# Designing a minibinder against a bacterial four-helix bundle

The target was a bacterial four-helix bundle protein, or possibly one domain of it: MSEVERLLVKSFDFSVRITELIKYLERENKSFPLSGRLLECAAGIGVCMKQAASAGSMSFETNQKALSYASEAEYLLELMEKTEYLTEKQSRPILGDCRGLMSAIAALNIKQKGKD

The starting design was a 76-residue minibinder: SNVSGVPLPDLVEEARAIYERLVADGASLEEFSDAFARFFKRHGYLDDDVDPDDNPELKALLETYLRLSAAHQARQ

Computed backbone of the complex, before any changes:
């Protein structure tokens, strides 16, 4: 599986996890006011990965856009923890996924540049 | 030991030195990413079997790169 295809899978799994998180909070009557934006950021990463998969490589601009979405998602998850929409126990694995995705996105761009 | 054979703190220090040079040169974000690609390649981190999910040192260096890149972006 190519690096871009692996990231496509990883980014989709992250979007699923964010969707499940939002559904969980709704069931608990703890709707986070910026949940819609969080989901948009998660989906935005996936869209960037889909564009890269279609192109067969990731442009620097698309890579930076994906990192920007991931950084905003990280911020919102940290805010949810700090404002007690999530406990630290709940946020830790999701933040881990987000940060792992950020590292993988950065690695893709770096590896593509190194192969040229 | 690590992939490069160089202790992680020395690699972080080298990364910061690259950052300082790029800032002094007024490098674009793309030039920044080019320089760090060479850094990672020089130290063996671009091999296909080296994955940040399985390599804590690579993950730490990528986090350092991301923080330095963000700092550079904020100055522009």
């Amino acid at each position: 599986m190519s690096e871009v295809e692996r990231l496509l899978v990883k980014s989709f799994d992250f979007s699923v996890r964010i969707t499940e998180l939002i559904k969980y909070l709704e069931r608990e009557n703890k709707s986070f006011p910026l949940s819609g934006r969080l989901l948009e950021c998660a989906a935005g990463i996936g869209v960037c990965m889909k564009q890269a998969a279609s192109a067969g490589s990731m442009s620097f601009e698309t890579n930076q856009k994906a990192l920007s979405y991931a950084s905003e998602a990280e911020y919102l998850l940290e805010l949810m923890e700090k404002t007690e929409y999530l406990t630290e126990k709940q946020s830790r694995p999701i933040l881990g996924d987000c940060r792992g995705l950020m590292s993988a996105i950065a690695a893709l761009n770096i590896k593509q540049k190194g192969k040229d | 030991s690590n992939v490069s054979g160089v202790p992680l703190p020395d690699l972080v220090e080298e990364a910061r030195a690259i950052y300082e040079r790029l800032v002094a040169d007024g490098a674009s974000l793309e030039e920044f990413s080019d320089a760090f690609a060479r850094f990672f390649k020089r130290h063996g981190y671009l091999d296909d079997d080296v994955d940040p999910d399985d390599n804590p040192e690579l993950k730490a260096l990528l986090e350092t790169y991301l923080r330095l890149s963000a700092a550079h972006q904020a100055r522009q």

The site lay on the target's helices. The binder's second helix met target Phe60, Ile110 and Lys113. The following loop passed target Lys111 and reached Arg6 and Lys10, and the third helix covered Leu67, Met102, Ser103, Ala106 and Ala107.

All structures and effects on binding here were computed from predicted complexes, not measured. Each variant was built on the current lead, the best design up to that point, and compared with it.

## 1. Binder position 40

In this binder, tyrosine in place of Phe40 sharply reduced predicted binding. Both rings rested on target Ile110, while binder Ser33 switched its hydrogen bond from target Lys113 to Asn109. Tyrosine adds only a hydroxyl, which may have been costly to bury in nonpolar surroundings. The starting design remained the current lead.

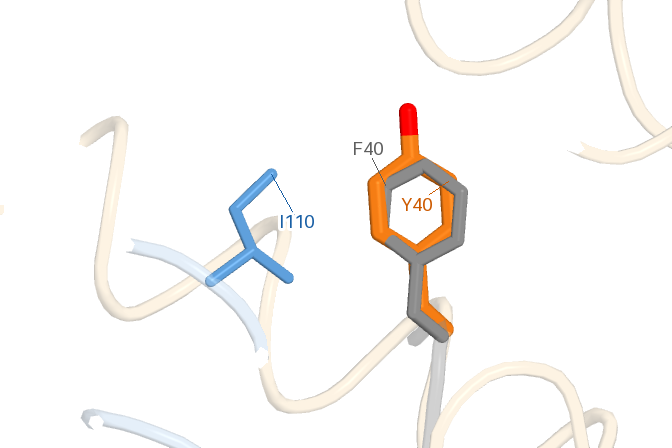
Tyrosine (orange) in place of binder Phe40 (gray), beside target Ile110 (blue). These views use one predicted model apiece and draw its polar contacts as dashes; only those that persist from model to model count as bonds in the text.

## 2. Binder positions 37 and 48

With leucine in place of Ala37 and isoleucine in place of Asp48, predicted binding went down steeply. Ala37 had nestled against target Ile110 and Lys113, and Asp48 had grazed Lys111. The variant could not be placed reliably on the target, so its contacts were unknown. Leucine may have crowded a spot suited to a methyl group, but neither change was tested alone, and both were discarded.

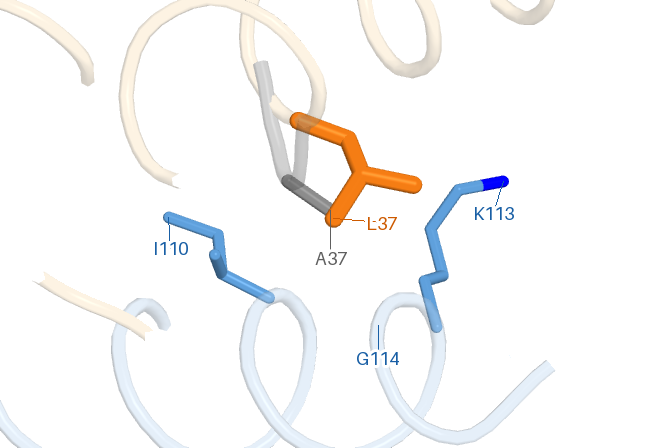
Leucine in place of binder Ala37, with target Ile110, Lys113 and Gly114.

## 3. Binder position 48

Asparagine was tried in place of Asp48, and modelled binding held steady. The new residue made a backbone hydrogen bond to target Lys111, while binder Val50 lost its own. Binder Asp49 took over the salt bridge to target Arg6 from Asp51. The loop seemed able to trade polar contacts at little cost, and the current lead stood.

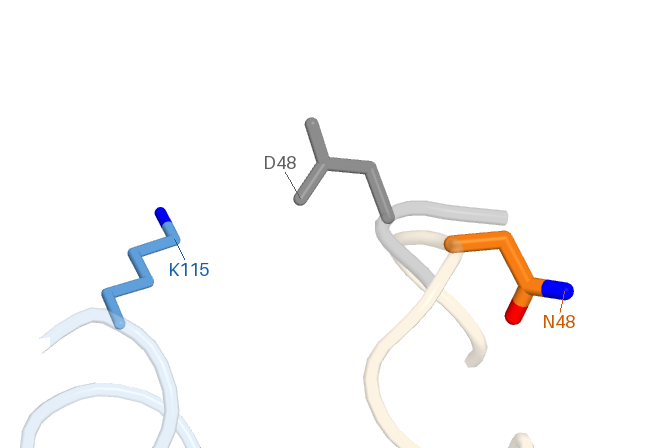
Asparagine in place of binder Asp48, near target Lys115.

## 4. Binder position 47

Asparagine in place of Asp47 did not appreciably alter predicted binding. Either residue only brushed target Lys111. The salt bridge from binder Asp51 to target Arg6 disappeared, suggesting that neither it nor the charge at position 47 was essential. The change was not kept.

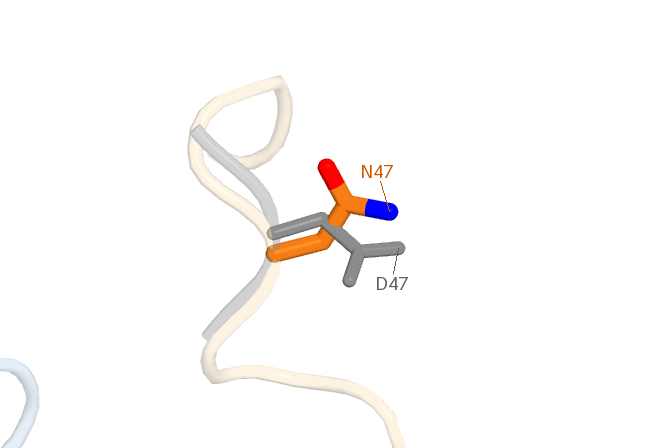
Asparagine in place of binder Asp47, with no target residue close enough to draw.

## 5. Binder position 22

When alanine went in place of Leu22, computed binding went up. Neither residue, in the binder's first helix, made lasting contact with the target, so direct contacts did not explain the gain. The smaller side chain may have let the binder's helices settle differently. This variant became the current lead, in whose model binder Asp51 paired with target Lys10.

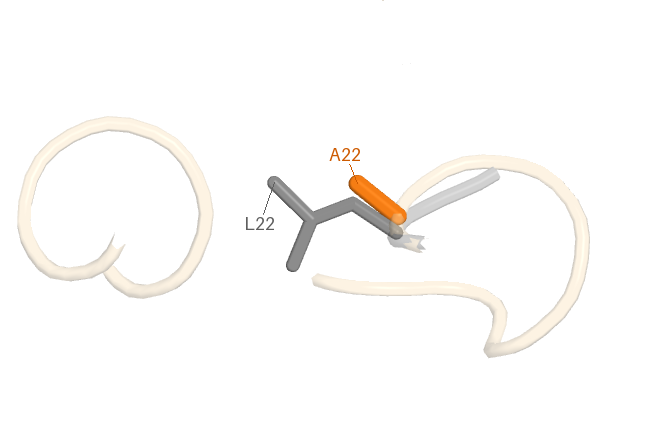
Alanine in place of binder Leu22, with no target residue within drawing range.

## 6. Binder position 51

Tryptophan was tried in place of Asp51, and predicted binding stayed level. The loop gave up that salt bridge to target Lys10, and the large ring lay against target Glu3, Ala107, Leu108 and Lys111. The added packing may simply have offset the lost charge pair. Asp51 was retained.

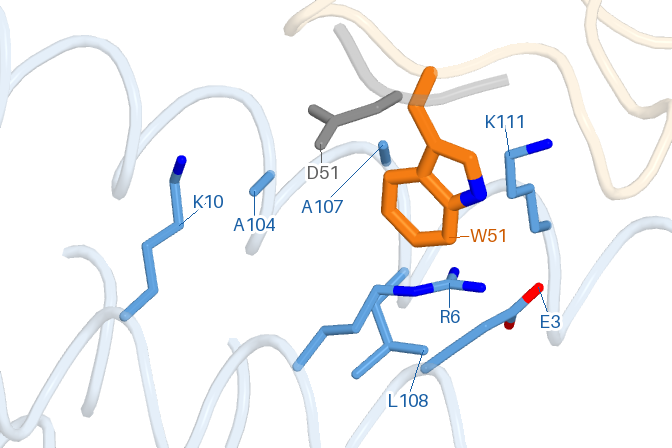
Tryptophan in place of binder Asp51, among target residues including Glu3, Lys10, Ala107, Leu108 and Lys111.

## 7. Binder position 33

In this binder, isoleucine in place of Ser33 weakened predicted binding. Serine, in the second helix, had hydrogen-bonded to target Lys113. Isoleucine touched Lys113 and Phe60 but could not make that bond. Binder Leu29 gained contact with target Gln64, but binder Ala37, Asp51 and Pro52 lost target Ile110, Lys10 and Ser103, respectively. The branched side chain probably disturbed a close fit, and serine stayed.

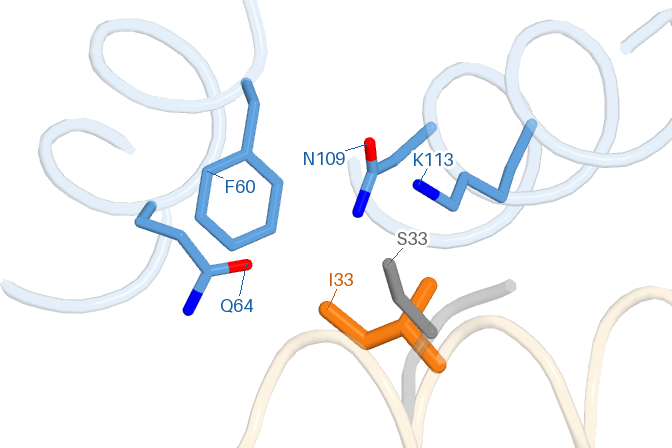
Isoleucine in place of binder Ser33, with target Phe60, Gln64, Asn109 and Lys113.

## 8. Binder positions 48 and 66

With arginine in place of Asp48 and methionine in place of Leu66, modelled binding fell a long way. Position 48 lost the backbone hydrogen bond to target Lys111 that it had in the current lead, perhaps because arginine was repelled by nearby lysines. Methionine, in the third helix, kept leucine's contacts with target Met102 and Ala106 but missed Leu67. Binder Tyr65 also left target Ala106, and the Asp51 salt bridge broke. Either change could have been responsible, and neither was kept.

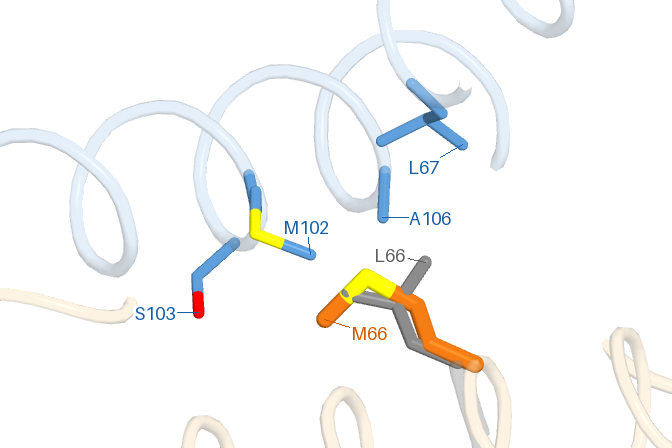
Methionine in place of binder Leu66, with target Leu67, Met102, Ser103 and Ala106.

## 9. Binder positions 63 and 66

Alanine was tried in place of Glu63, together with tryptophan in place of Leu66, and predicted binding dropped markedly. Position 63 lost only a glancing touch with target Ser103. Tryptophan held on to target Met102 but lost Leu67 and Ala106, and binder Asp34, Asp51 and Pro52 also shed contacts. Both replacements for Leu66 had missed target Leu67, hinting that leucine's shape mattered, although neither was tested alone. The current lead was unchanged.

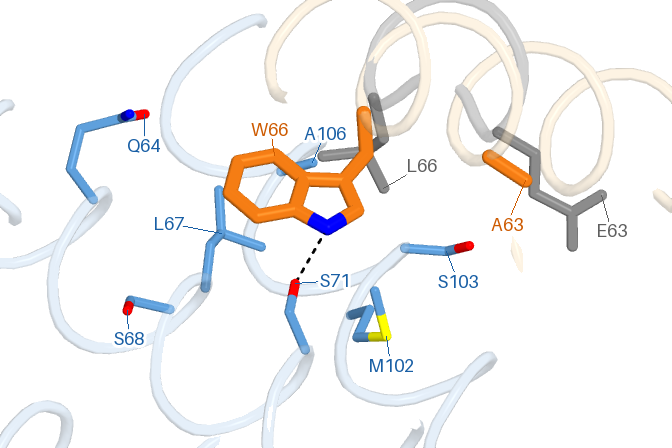
Tryptophan and alanine in place of binder Leu66 and Glu63, with target residues including Leu67, Met102, Ser103 and Ala106.

## 10. Binder position 29

Tyrosine in place of Leu29 greatly reduced computed binding. Like leucine, it leaned on target Phe60, and it added packing and a hydrogen bond with Gln64. However, binder Glu30 slipped off target Phe60, Asp34 lost its packing against Lys113, and Asp51 lost Lys10. The longer side chain may have nudged the second helix out of position, costing more than it gained. Leucine was retained.

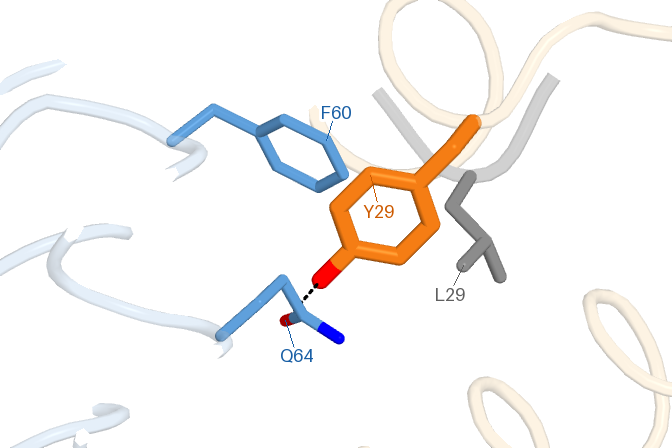
Tyrosine in place of binder Leu29, beside target Phe60 and Gln64.

## 11. Binder positions 30 and 62

When aspartate went in place of Glu30 and methionine in place of Leu62, predicted binding went down. Aspartate preserved the contact with target Phe60 and the salt bridge to Lys113. Methionine covered target Ala106 and Ala107, as leucine had, and also touched Ser103. The visible losses lay elsewhere, between binder Asp34 and target Lys113 and between binder Asp51 and target Lys10. These contacts did not single out either change, and both were dropped.

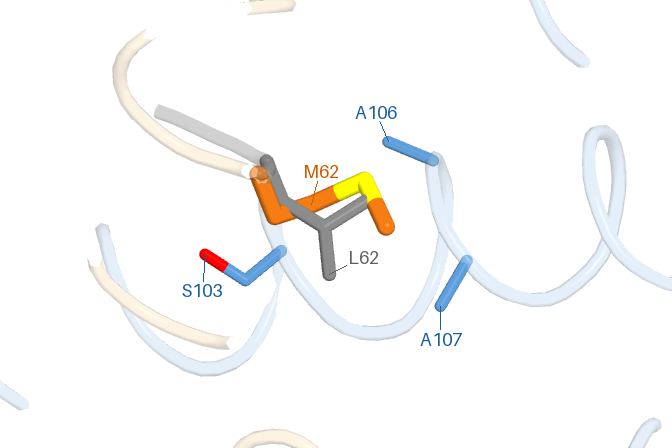
Methionine in place of binder Leu62, over target Ser103, Ala106 and Ala107.

## 12. Binder positions 54 and 59

Threonine was tried in place of Asp54, together with arginine in place of Lys59, and modelled binding rose. Position 54, in the loop, stayed clear of the target. Lys59, in the third helix, had skimmed target Gly100 and Ser103, whereas arginine hydrogen-bonded to Ser103. That bond plausibly helped, despite the loss of the Asp51 bridge to target Lys10, but the changes were never separated. Both entered the current lead.

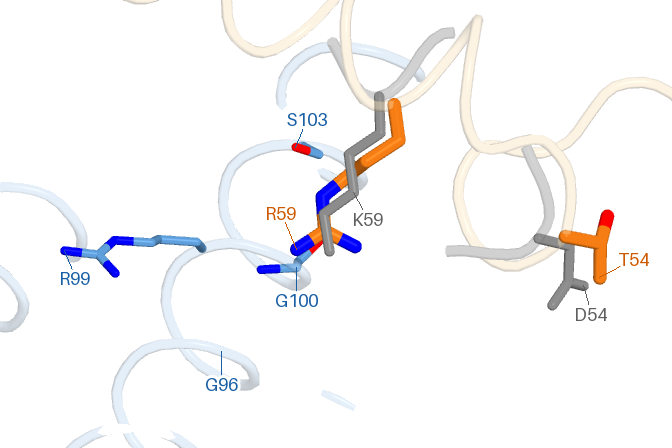
Arginine and threonine in place of binder Lys59 and Asp54, with target Gly96, Arg99, Gly100 and Ser103.

## 13. Binder position 58

In this binder, phenylalanine in place of Leu58 boosted predicted binding. Leucine, in the third helix, had made no consistent contact with the target. The ring reached target Ala107 and Lys111, apparently filling a gap beside alanine's methyl group and lysine's hydrocarbon stem, with no contacts lost elsewhere. This variant became the current lead.

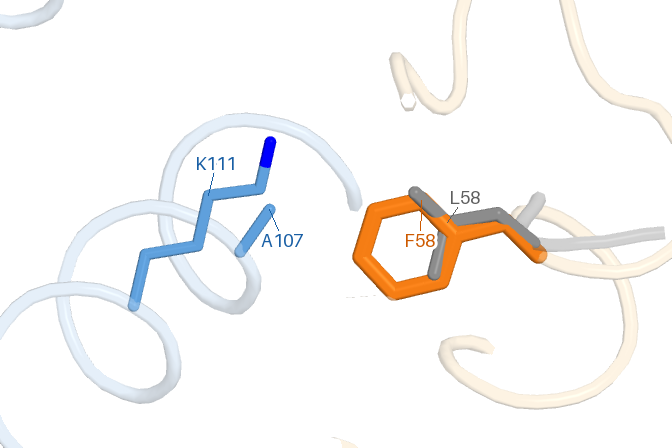
Phenylalanine in place of binder Leu58, against target Ala107 and Lys111.

## 14. Binder position 30

With aspartate alone in place of Glu30, predicted binding stayed put. The shorter acid still touched target Phe60 and paired with Lys113, although binder Asp51 lost its bridge, by now back on target Arg6. This pointed toward methionine as the problem in variant 11, though that variant had a different parent. Glu30 was retained.

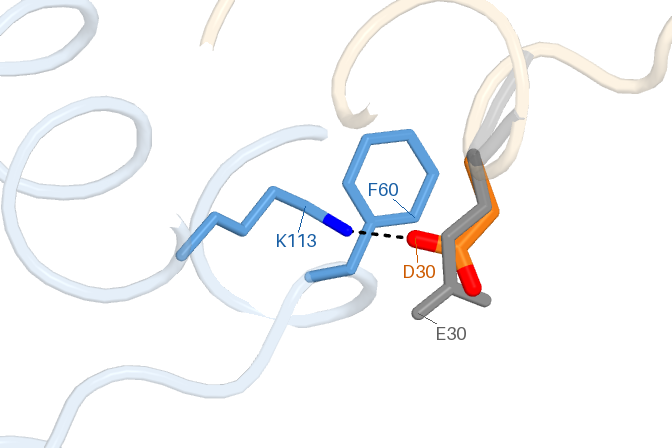
Aspartate in place of binder Glu30, with target Phe60 and Lys113.

## 15. Binder position 62

Isoleucine was tried in place of Leu62, and computed binding held about even. Both covered target Ser103, Ala106 and Ala107 in this background. That patch of small residues seemed to accept either branched side chain, perhaps more readily than flexible methionine. The current lead kept leucine.

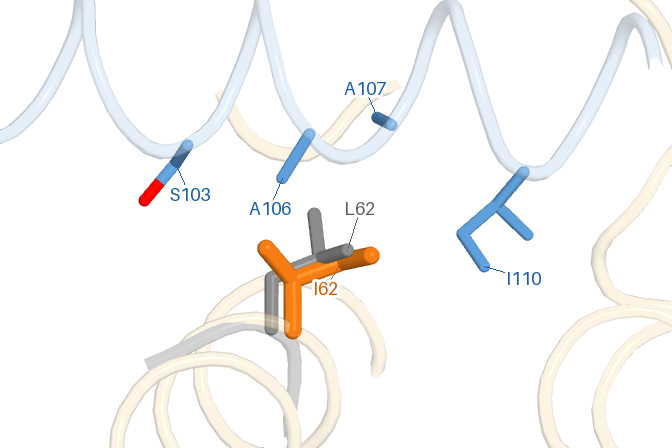
Isoleucine in place of binder Leu62, with target Ser103, Ala106, Ala107 and Ile110.

## 16. Binder positions 2 and 19

Lysine in place of Asn2, combined with histidine in place of Tyr19, left predicted binding essentially unchanged. Neither position, in the N-terminal loop and first helix respectively, engaged the target before or after. Binder Ser33 moved its hydrogen bond from target Lys113 to Asn109, so that switch alone probably did not explain the loss in variant 1. Neither change was kept.

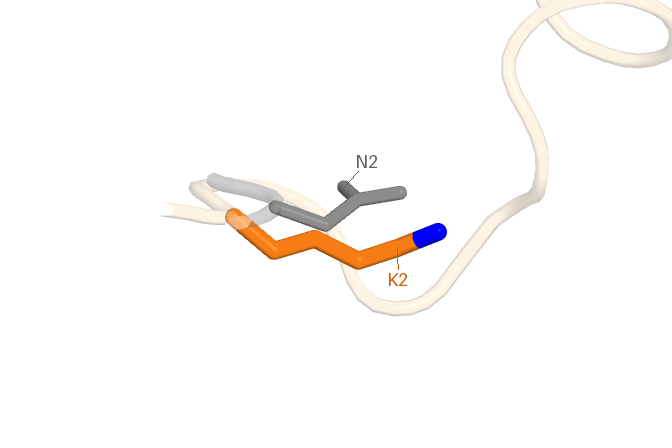
Lysine in place of binder Asn2, with no target residue near enough to show.

## The best design and what the target wants

Variant 13, carrying Ala22, Thr54, Phe58 and Arg59, was the best overall: SNVSGVPLPDLVEEARAIYERAVADGASLEEFSDAFARFFKRHGYLDDDVDPDTNPEFRALLETYLRLSAAHQARQ

Its interface was modelled with confidence, and its predicted binding was far better than that of the starting design.

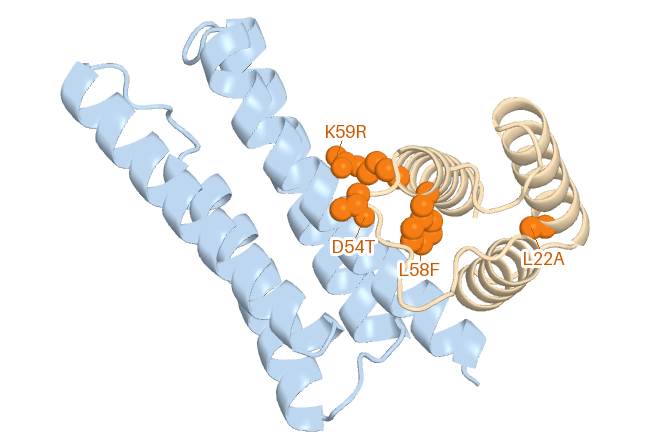
The whole final complex, with the target pale blue, the binder pale orange and the side chains that differ from the start as orange spheres.

The predictions favored a closely fitted nonpolar center. Binder Ala37, Phe40, Leu46 and Tyr65 surrounded target Ile110, and Leu29 met target Phe60. Leucine or isoleucine at binder position 62 covered target Ala106 and Ala107, while Leu66 spanned target Leu67, Met102 and Ala106. Extra bulk was rewarded at binder position 58, where phenylalanine reached target Ala107 and Lys111.

Around that center, the models favored polar partners. Target Lys113 took a small hydrogen-bonding residue at binder position 33 and acids at 30 and 34. Arg59, introduced with Thr54, bonded to target Ser103. The acidic loop faced target Arg6, Lys10, Lys111 and Lys115, but Asp47, Asp48 and Asp51 could each be replaced. Away from the interface, alanine was preferred to leucine at binder position 22.

The predictions argued against tyrosine at binder positions 29 and 40 and isoleucine at 33. Leucine at 37, isoleucine or arginine at 48, methionine at 62, and methionine or tryptophan at 66 were also suspect, though tested only in pairs. Overall, the models favored filling open space while leaving snug positions undisturbed.